Engineer: The target is TusB, a sulfurtransferase complex subunit from a Theionarchaea archaeon. The site spans a helical surface and the strands and loops beside it, and the binder is a nanobody.

Target sequence: MLYIVNKSPYSSHSLESCLKIAKEGDSVLLIEDGVLGVSHELVSKTQEKGISVYVLEADAHARGIQSPIPVVDYGGFVDLVAADGVVTWS

Starting nanobody: QVQLQESGGGLVQAGGSLRLSCAASGTLSDSYIMGWYRQAPGKEREFVAAIDRYGYISYADSVKGRFTISRDNAKNTVYLQMNSLKPEDTAVYYCAVLDLDDDYPKVTLYWGQGTQVTVSS

Predicted complex (target, then binder):
């Protein structure tokens, strides 16, 4: 399952709620303001559950963020959506 | 129901140019990303180029400097200008539109039926 999170964990519970239902082998993609959370402890907790976490390159670049987690471009975004069922959290 | 219609494919000699168009019809909430993928016989589909609703662009390394993507938001149309074509560019080219509804975030990916591009040496 691919989960898309477009809200910052500093202003929304979206990522925290996603972590409660996501399981090992699932993926999370941070887009828009969700990219502000790349260093948030919830990302580390998500990765510890065996969940892959990615950041959209364009949105990180637009916000001046150096991402410590894997980055995908738009081709990677479309590939993730095409490969899996998608749930968007906001 | 959204439908994507590609046009502009064909046969061209190496070094030549083609311009692909893809028009989206139907109800889109917001065409977050519009782009192009291609698939050569016996190969997996690969990313070519994409442009988002704000004009941010991404290209595959293999086409950078030769291909140019653009969009006309008023017409929900994406274009791919392909210059300096090589036999390796021979593939079926698919339009892709990723629609994102900001009010109720729901992601939907639409694919076109494909248009053949053949580059002869």
């Amino acid at each position: 399952m691919l989960y898309i999170v477009n809200k910052s964990p500093y202003s929304s519970h979206s990522l925290e709620s996603c972590l409660k239902i996501a399981k090992e082998g699932d993926s999370v993609l941070l887009i828009e303001d969700g990219v502000l959370g790349v260093s948030h402890e919830l990302v580390s907790k998500t990765q510890e559950k065996g969940i892959s976490v990615y950041v959209l390159e364009a949105d990180a670049h637009a916000r001046g963020i150096q991402s410590p987690i894997p980055v995908v471009d738009y081709g990677g975004f479309v590939d993730l959506v095409a490969a899996d069922g998608v749930v968007t959290w906001s | 129901q959204v439908q994507l219609q590609e046009s502009g494919g064909g046969l061209v000699q190496a070094g030549g140019s083609l311009r692909l168009s893809c028009a989206a019809s139907g109800t889109l909430s917001d065409s977050y990303i519009m782009g192009w993928y291609r698939q050569a016989p016996g190969k997996e589909r690969e990313f070519v180029a994409a442009i988002d609703r704000y004009g941010y662009i991404s290209y595959a390394d293999s086409v950078k400097g030769r291909f140019t993507i653009s969009r006309d938001n008023a017409k929900n149309t994406v274009y791919l200008q392909m210059n300096s074509l090589k036999p390796e560019d021979t593939a079926v080219y698919y339009c892709a539109v990723l629609d994102l509804d900001d009010d109720y975030p729901k992601v939907t990916l639409y694919w076109g039926q494909g248009t053949q591009v053949t580059v002869s040496s």

Analyst: The structures and binding effects here are all computed predictions, not measurements. Numbering runs sequentially along each chain, with no antibody scheme. Initially, binder I33 and CDR2 surround target Y74, framework Y37 hydrogen-bonds to target G75 and D79, and CDR3 covers the nonpolar patch around target F77, V78 and V81.

Engineer: Evaluate D102N with L109V. Binder D102 sits near the like-charged target E32, while L109 rests on target V78, V81 and A82.

Analyst: Predicted affinity decreases, and no reliable pose emerges. Shortening L109 may cost more than removing the repulsion gains, though neither edit is isolated.

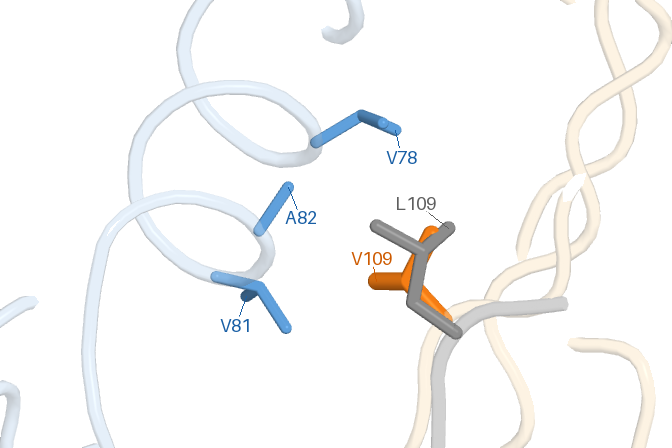
L109V beside target V78, V81 and A82, with the old side chain gray, the new one orange and target residues blue. Only one of the repeated predictions is pictured each time, with dashes for its possible hydrogen bonds; the text follows the consensus of the predictions, so the two can differ.

Engineer: Are Y32M, I33K, L98K and P105D a gain or a loss? Binder Y32, I33 and L98 all touch target F77, Y32 hydrogen-bonds to target D59, and P105 meets target T88 and S90.

Analyst: A large predicted loss, with no dependable pose. Burying lysines against a nonpolar surface is a likely cause.

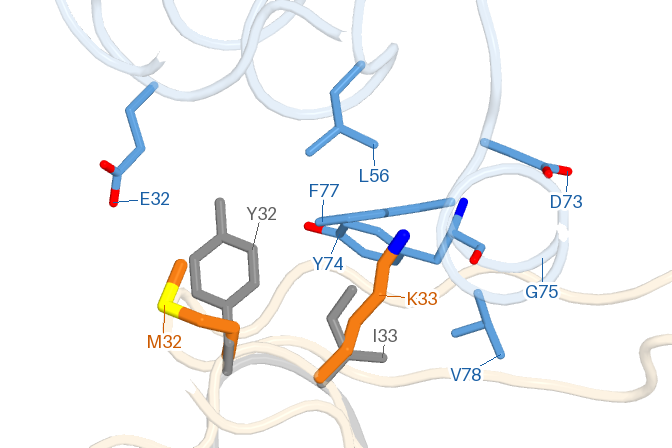
Y32M and I33K, laid onto the earlier pose, near target Y74, F77 and V78.

Engineer: Binder D52 and S58 in CDR2 both touch target Y74, D52 with a hydrogen bond. Claim: the Y32K, D52A, S58G, P105G variant binds about as well as the start. True or false?

Analyst: False; it is predicted to bind worse. Its placement is uncertain, but trimming side chains probably removes support around target Y74 and T88.

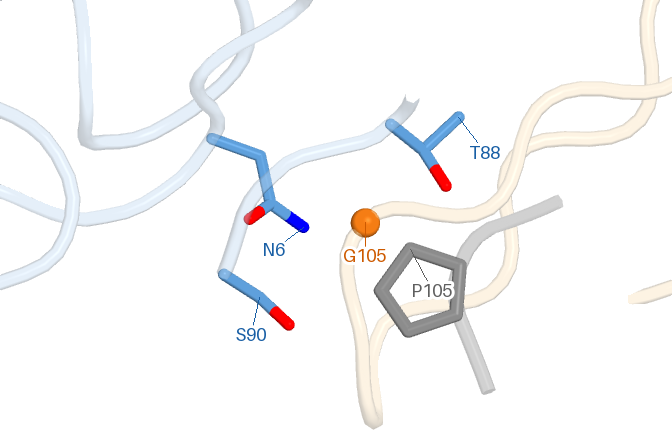
P105G near target N6, T88 and S90.

Engineer: If I introduce L100Y and D102Q in CDR3, does binding go down? L100 only grazes target I31 and E32, and D102 faces that same glutamate.

Analyst: No, predicted binding goes up, making this the current lead. Y100 lies against target I31 and hydrogen-bonds to target N6, while Q102 makes only light contact. Better filling and relief of charge repulsion may both contribute.

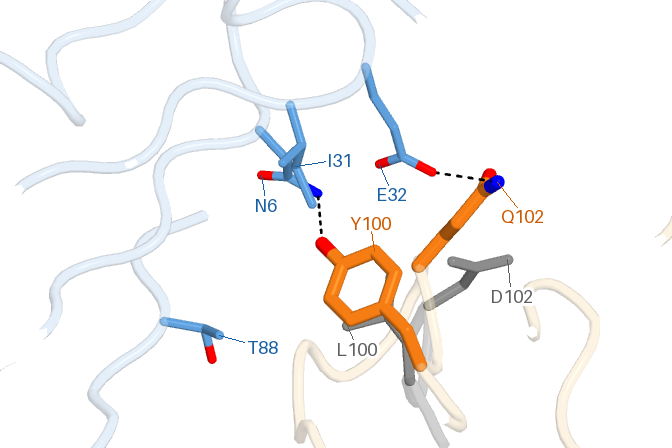
L100Y and D102Q near target N6, I31 and E32.

Engineer: How do S31G, Y56W, S58D and L98G affect recognition? S31 skims target E32, Y56 touches target A58 and Y74, S58 shares that tyrosine, and L98 covers target F77, V78 and V81.

Analyst: Modelled recognition suffers badly, and no pose is trustworthy. Losing the leucine could leave a cavity, and D58 might repel target D73.

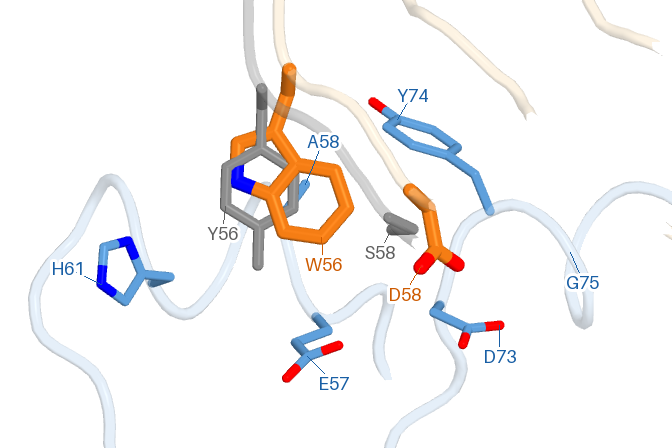
Y56W and S58D near target E57, A58, D73 and Y74.

Engineer: Evaluate A50V, I51Y, Y56I and Y100I. Binder A50 and Y56 touch target Y74, I51 has no stable contact, and Y100 engages target N6 and I31.

Analyst: Computed affinity decreases, and the pose shifts. I100 touches target I31 and F77 but lacks the hydrogen bond, I56 loses contact, and binder Y37 loses its bond to target D79. New salt bridges from binder R53 apparently cannot compensate.

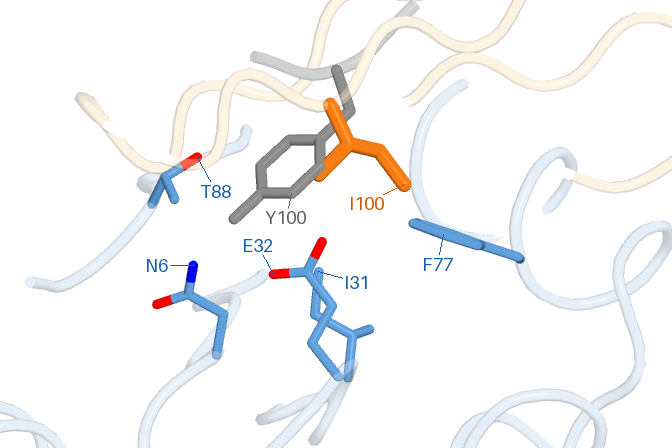
Y100I near target N6, I31 and F77.

Engineer: Is L109I alone a gain or a loss? This CDR3 leucine spans target V78, V81 and A82.

Analyst: A predicted loss. Isoleucine no longer reaches target V78, and binder Y100 loses its bond to target N6. Branching nearer the backbone seems to fit this helix less well, consistent with the earlier valine variant.

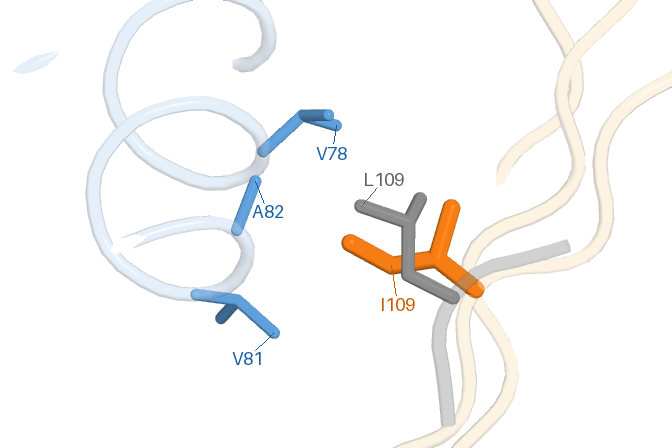
L109I against target V78, V81 and A82.

Engineer: Binder Y104 in CDR3 has no lasting target contact. Claim: Y104D and the current lead bind about equally.

Analyst: True, about equally in the prediction, so the edit is not kept. D104 also stays clear of the target. Binder Y100 again loses its bond to target N6, suggesting that bond matters little.

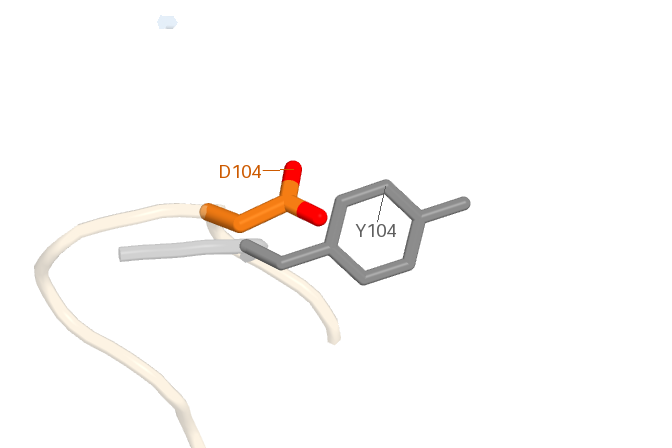
Y104D, with no target residue close enough to draw.

Engineer: Does binding go down with Y100L, Q102D, P105Q and T108D? The first two restore the starting residues near target N6. P105 touches target T88 and S90, with a backbone hydrogen bond to the former, and T108 has no regular partner.

Analyst: Yes, predicted binding drops. L100 merely brushes target I31, Q105 brushes target T88, and neither aspartate engages. Looser CDR3 packing is a plausible reason.

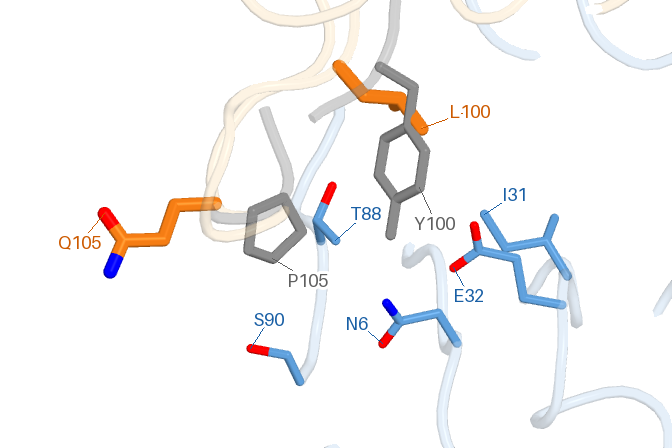
P105Q and Y100L near target N6, I31, T88 and S90.

Engineer: What do Q102I and P105K do to recognition? Q102 lightly touches target N6 and E32, while P105 holds target T88 and S90.

Analyst: Predicted recognition improves, and both edits enter the current lead. I102 nestles against target N6, I31 and T88, although K105 gives up most of proline's contact. Elsewhere, binder S58 gains a hydrogen bond to the backbone of target Y74. The new nonpolar packing plausibly outweighs the losses.

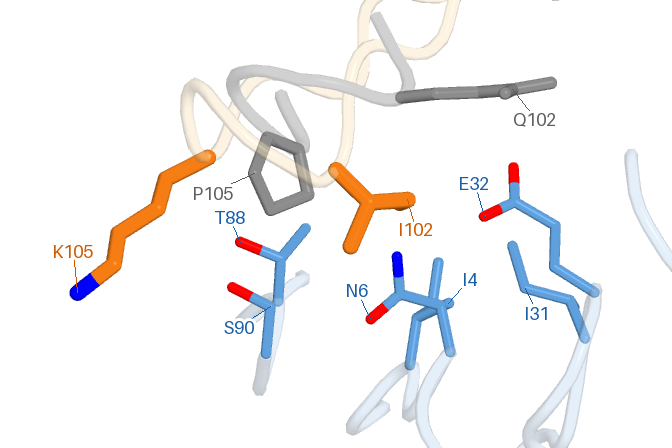
Q102I and P105K near target N6, I31 and T88, with the old binder laid onto the new pose.

Engineer: Evaluate I102T with V107Y. I102 has those new contacts, and V107, also in CDR3, touches target V81 and V86.

Analyst: Expected affinity decreases sharply. T102 disengages, Y107 moves onto target I4, I31 and F77, and binder Y100 loses target I31. The bulky ring may displace its neighbours, while threonine offers less nonpolar surface.

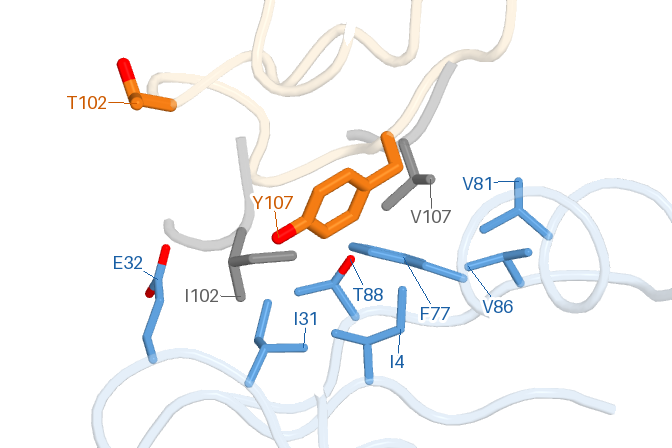
V107Y and I102T near target I4, I31, F77 and V81.

Engineer: Is S58G a gain or a loss? The serine touches target D73 and Y74 and bonds to the latter's backbone.

Analyst: A large predicted loss. Glycine keeps none of this, and binder Y56 loses target E57 and H61. Since this edit stands alone, the small hydroxyl side chain appears to anchor CDR2.

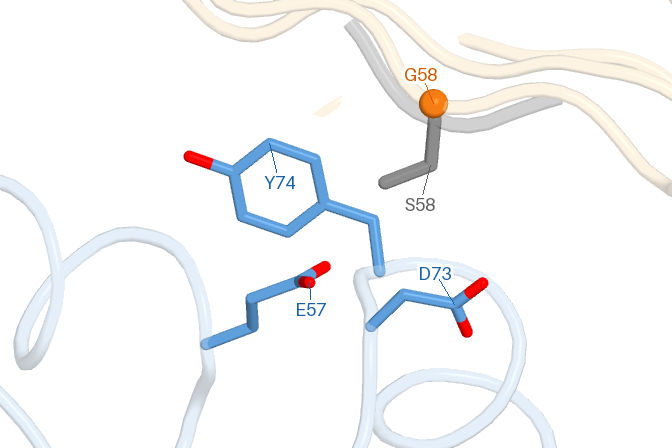
S58G beside target E57, D73 and Y74.

Engineer: Claim: I102Q with K106L binds about as well as the current lead. I102 lies against target N6, I31 and T88, and K106 has no persistent contact.

Analyst: False; it is predicted to bind far worse. Q102 hydrogen-bonds to target E32, L106 grazes target T88, and binder S58 loses its hydrogen bond. A polar contact seems a poor substitute for isoleucine's packing.

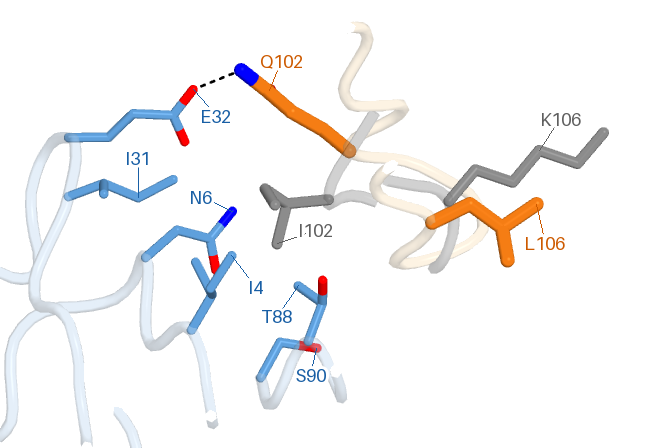
I102Q and K106L near target N6, I31, E32 and T88.

Engineer: If I introduce Y104D, K106R, V107I and T108D, does binding go down? Only V107 has stable contacts, with target V81 and V86.

Analyst: No, computed binding goes up, and all four join the current lead. I107 keeps those contacts and adds target T88, which R106 also brushes. The aspartates stay unengaged. Isoleucine's extra carbon may fill spare room, but the credit cannot be assigned to one edit.

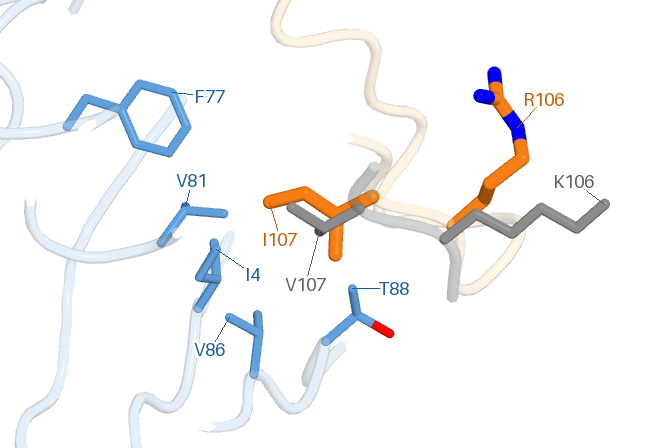
V107I and K106R near target V81, V86 and T88.

Engineer: How does L98G alone affect recognition? That CDR3 leucine sits on target F77, V78 and V81.

Analyst: Modelled recognition suffers greatly. Glycine loses the whole patch, binder I33 leaves target F77, and binder S58 stops packing against target Y74. The leucine probably both buries nonpolar surface and steadies the other loops.

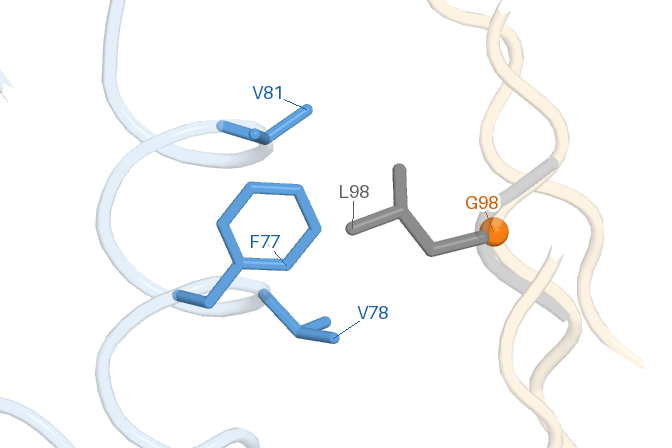
L98G opposite target F77, V78 and V81.

Engineer: Evaluate K105Q with I107F. K105 just reaches target T88, and I107 contacts target V81, V86 and T88.

Analyst: Predicted affinity decreases. Q105 settles against target T88 and F107 adds target I4, but binder Y100, I102 and D103 lose contacts with target I31, I4 and N6, respectively. The ring may crowd the rest of CDR3.

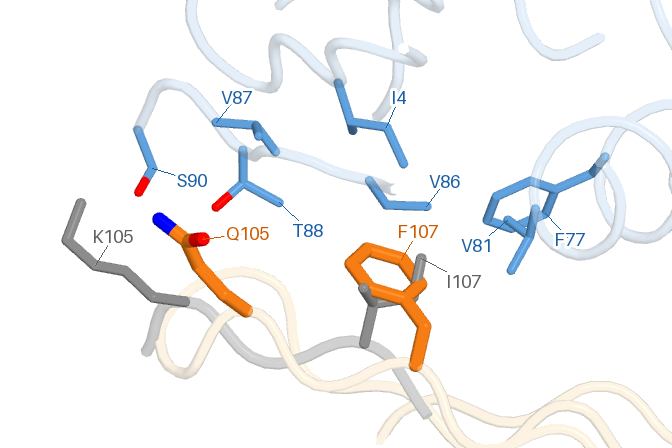
I107F and K105Q near target I4, V81, V86 and T88.

Engineer: Are I102F, D103E, K105E and I107V a gain or a loss? I102 touches target I4, N6, I31 and T88. D103 hydrogen-bonds to target N6 and forms a salt bridge with target K7, while K105 and I107 sit as before.

Analyst: A large computed loss. F102 loses target T88, E103 disengages, E105 only skims target S90, and V107 retains just target V81. Both packing and polar geometry seem disturbed, so no single edit takes the blame.

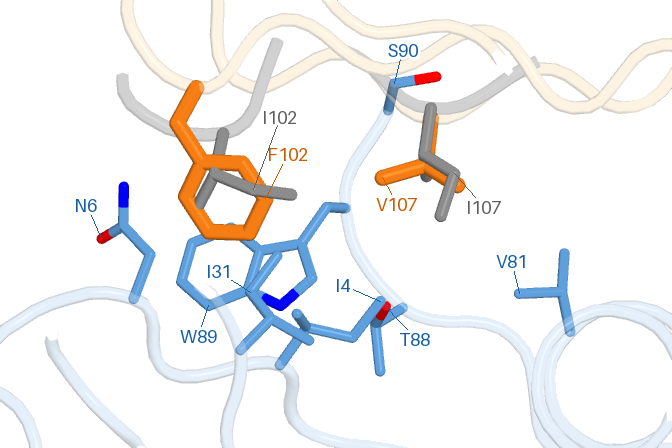
I102F and I107V near target I4, N6, I31, V81 and T88.

Engineer: Binder Y32 in CDR1 now has no consistent target contact. Claim: Y32N and the current lead bind about equally.

Analyst: False; the variant is predicted to bind better and becomes the current lead. N32 has no consistent contact either, so the contacts do not explain the gain.

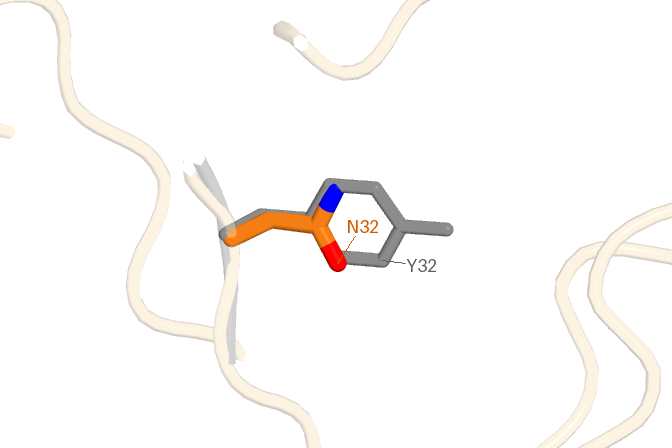
Y32N, with no target residue near enough to show.

Engineer: Does binding go down with S58V and I107F? S58 holds target D73 and Y74, and I107 now touches target F77, V81, V86 and T88.

Analyst: Yes, predicted binding drops steeply. V58 keeps only target D73, lacking the hydroxyl for the hydrogen bond. F107 again gains target I4 while binder Y100 and I102 lose contacts. A weakened CDR2 anchor probably compounds crowding in CDR3.

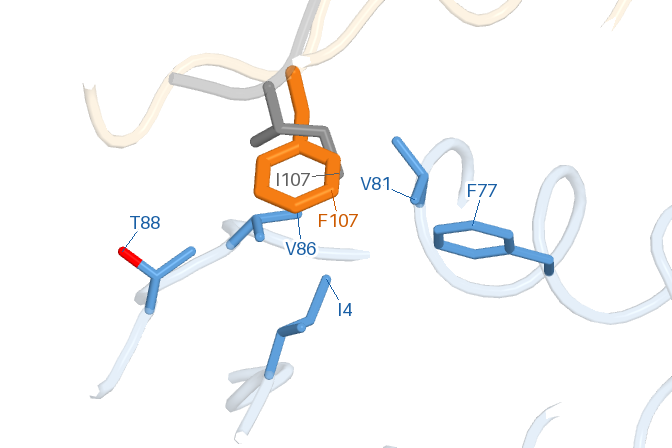
I107F among target I4, F77, V81, V86 and T88.

Engineer: Which design is best overall?

Analyst: The current lead, predicted to bind far better than the start, with a confidently modelled interface. It carries Y32N, L100Y, D102I, Y104D, P105K, K106R, V107I and T108D.

Final nanobody: QVQLQESGGGLVQAGGSLRLSCAASGTLSDSNIMGWYRQAPGKEREFVAAIDRYGYISYADSVKGRFTISRDNAKNTVYLQMNSLKPEDTAVYYCAVLDYDIDDKRIDLYWGQGTQVTVSS

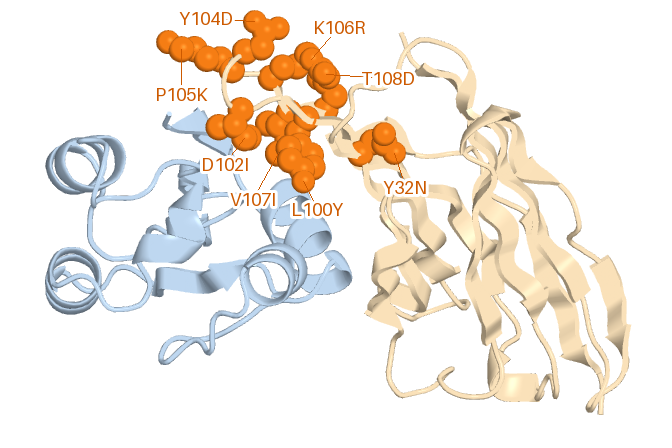
The final complex, with the target pale blue, the binder pale orange and side chains that differ from the start as orange spheres.

Engineer: What does this target want from a binder?

Analyst: The predictions favor a closely fitted, nonpolar CDR3. Binder leucines 98 and 109 cover the helix around target V78 and V81, Y100 lies on target I31 and F77, and isoleucines 102 and 107 reach the strands around target T88. Binder D103 adds a hydrogen bond to target N6.

Around target Y74, they favor binder serine 58 for its bond to the backbone, alongside I33, D52 and Y56, although those three are never edited alone. Framework Y37, F47 and W111 complete the contact with that helix, while binder position 104 tolerates either tyrosine or aspartate.

On the binder, the predictions argue directly against glycine at 58 or 98 and isoleucine at 109. Combined edits also suggest avoiding charges at 33 and 98, aromatic rings at 107, and replacing isoleucine 102 with a polar or bulkier side chain.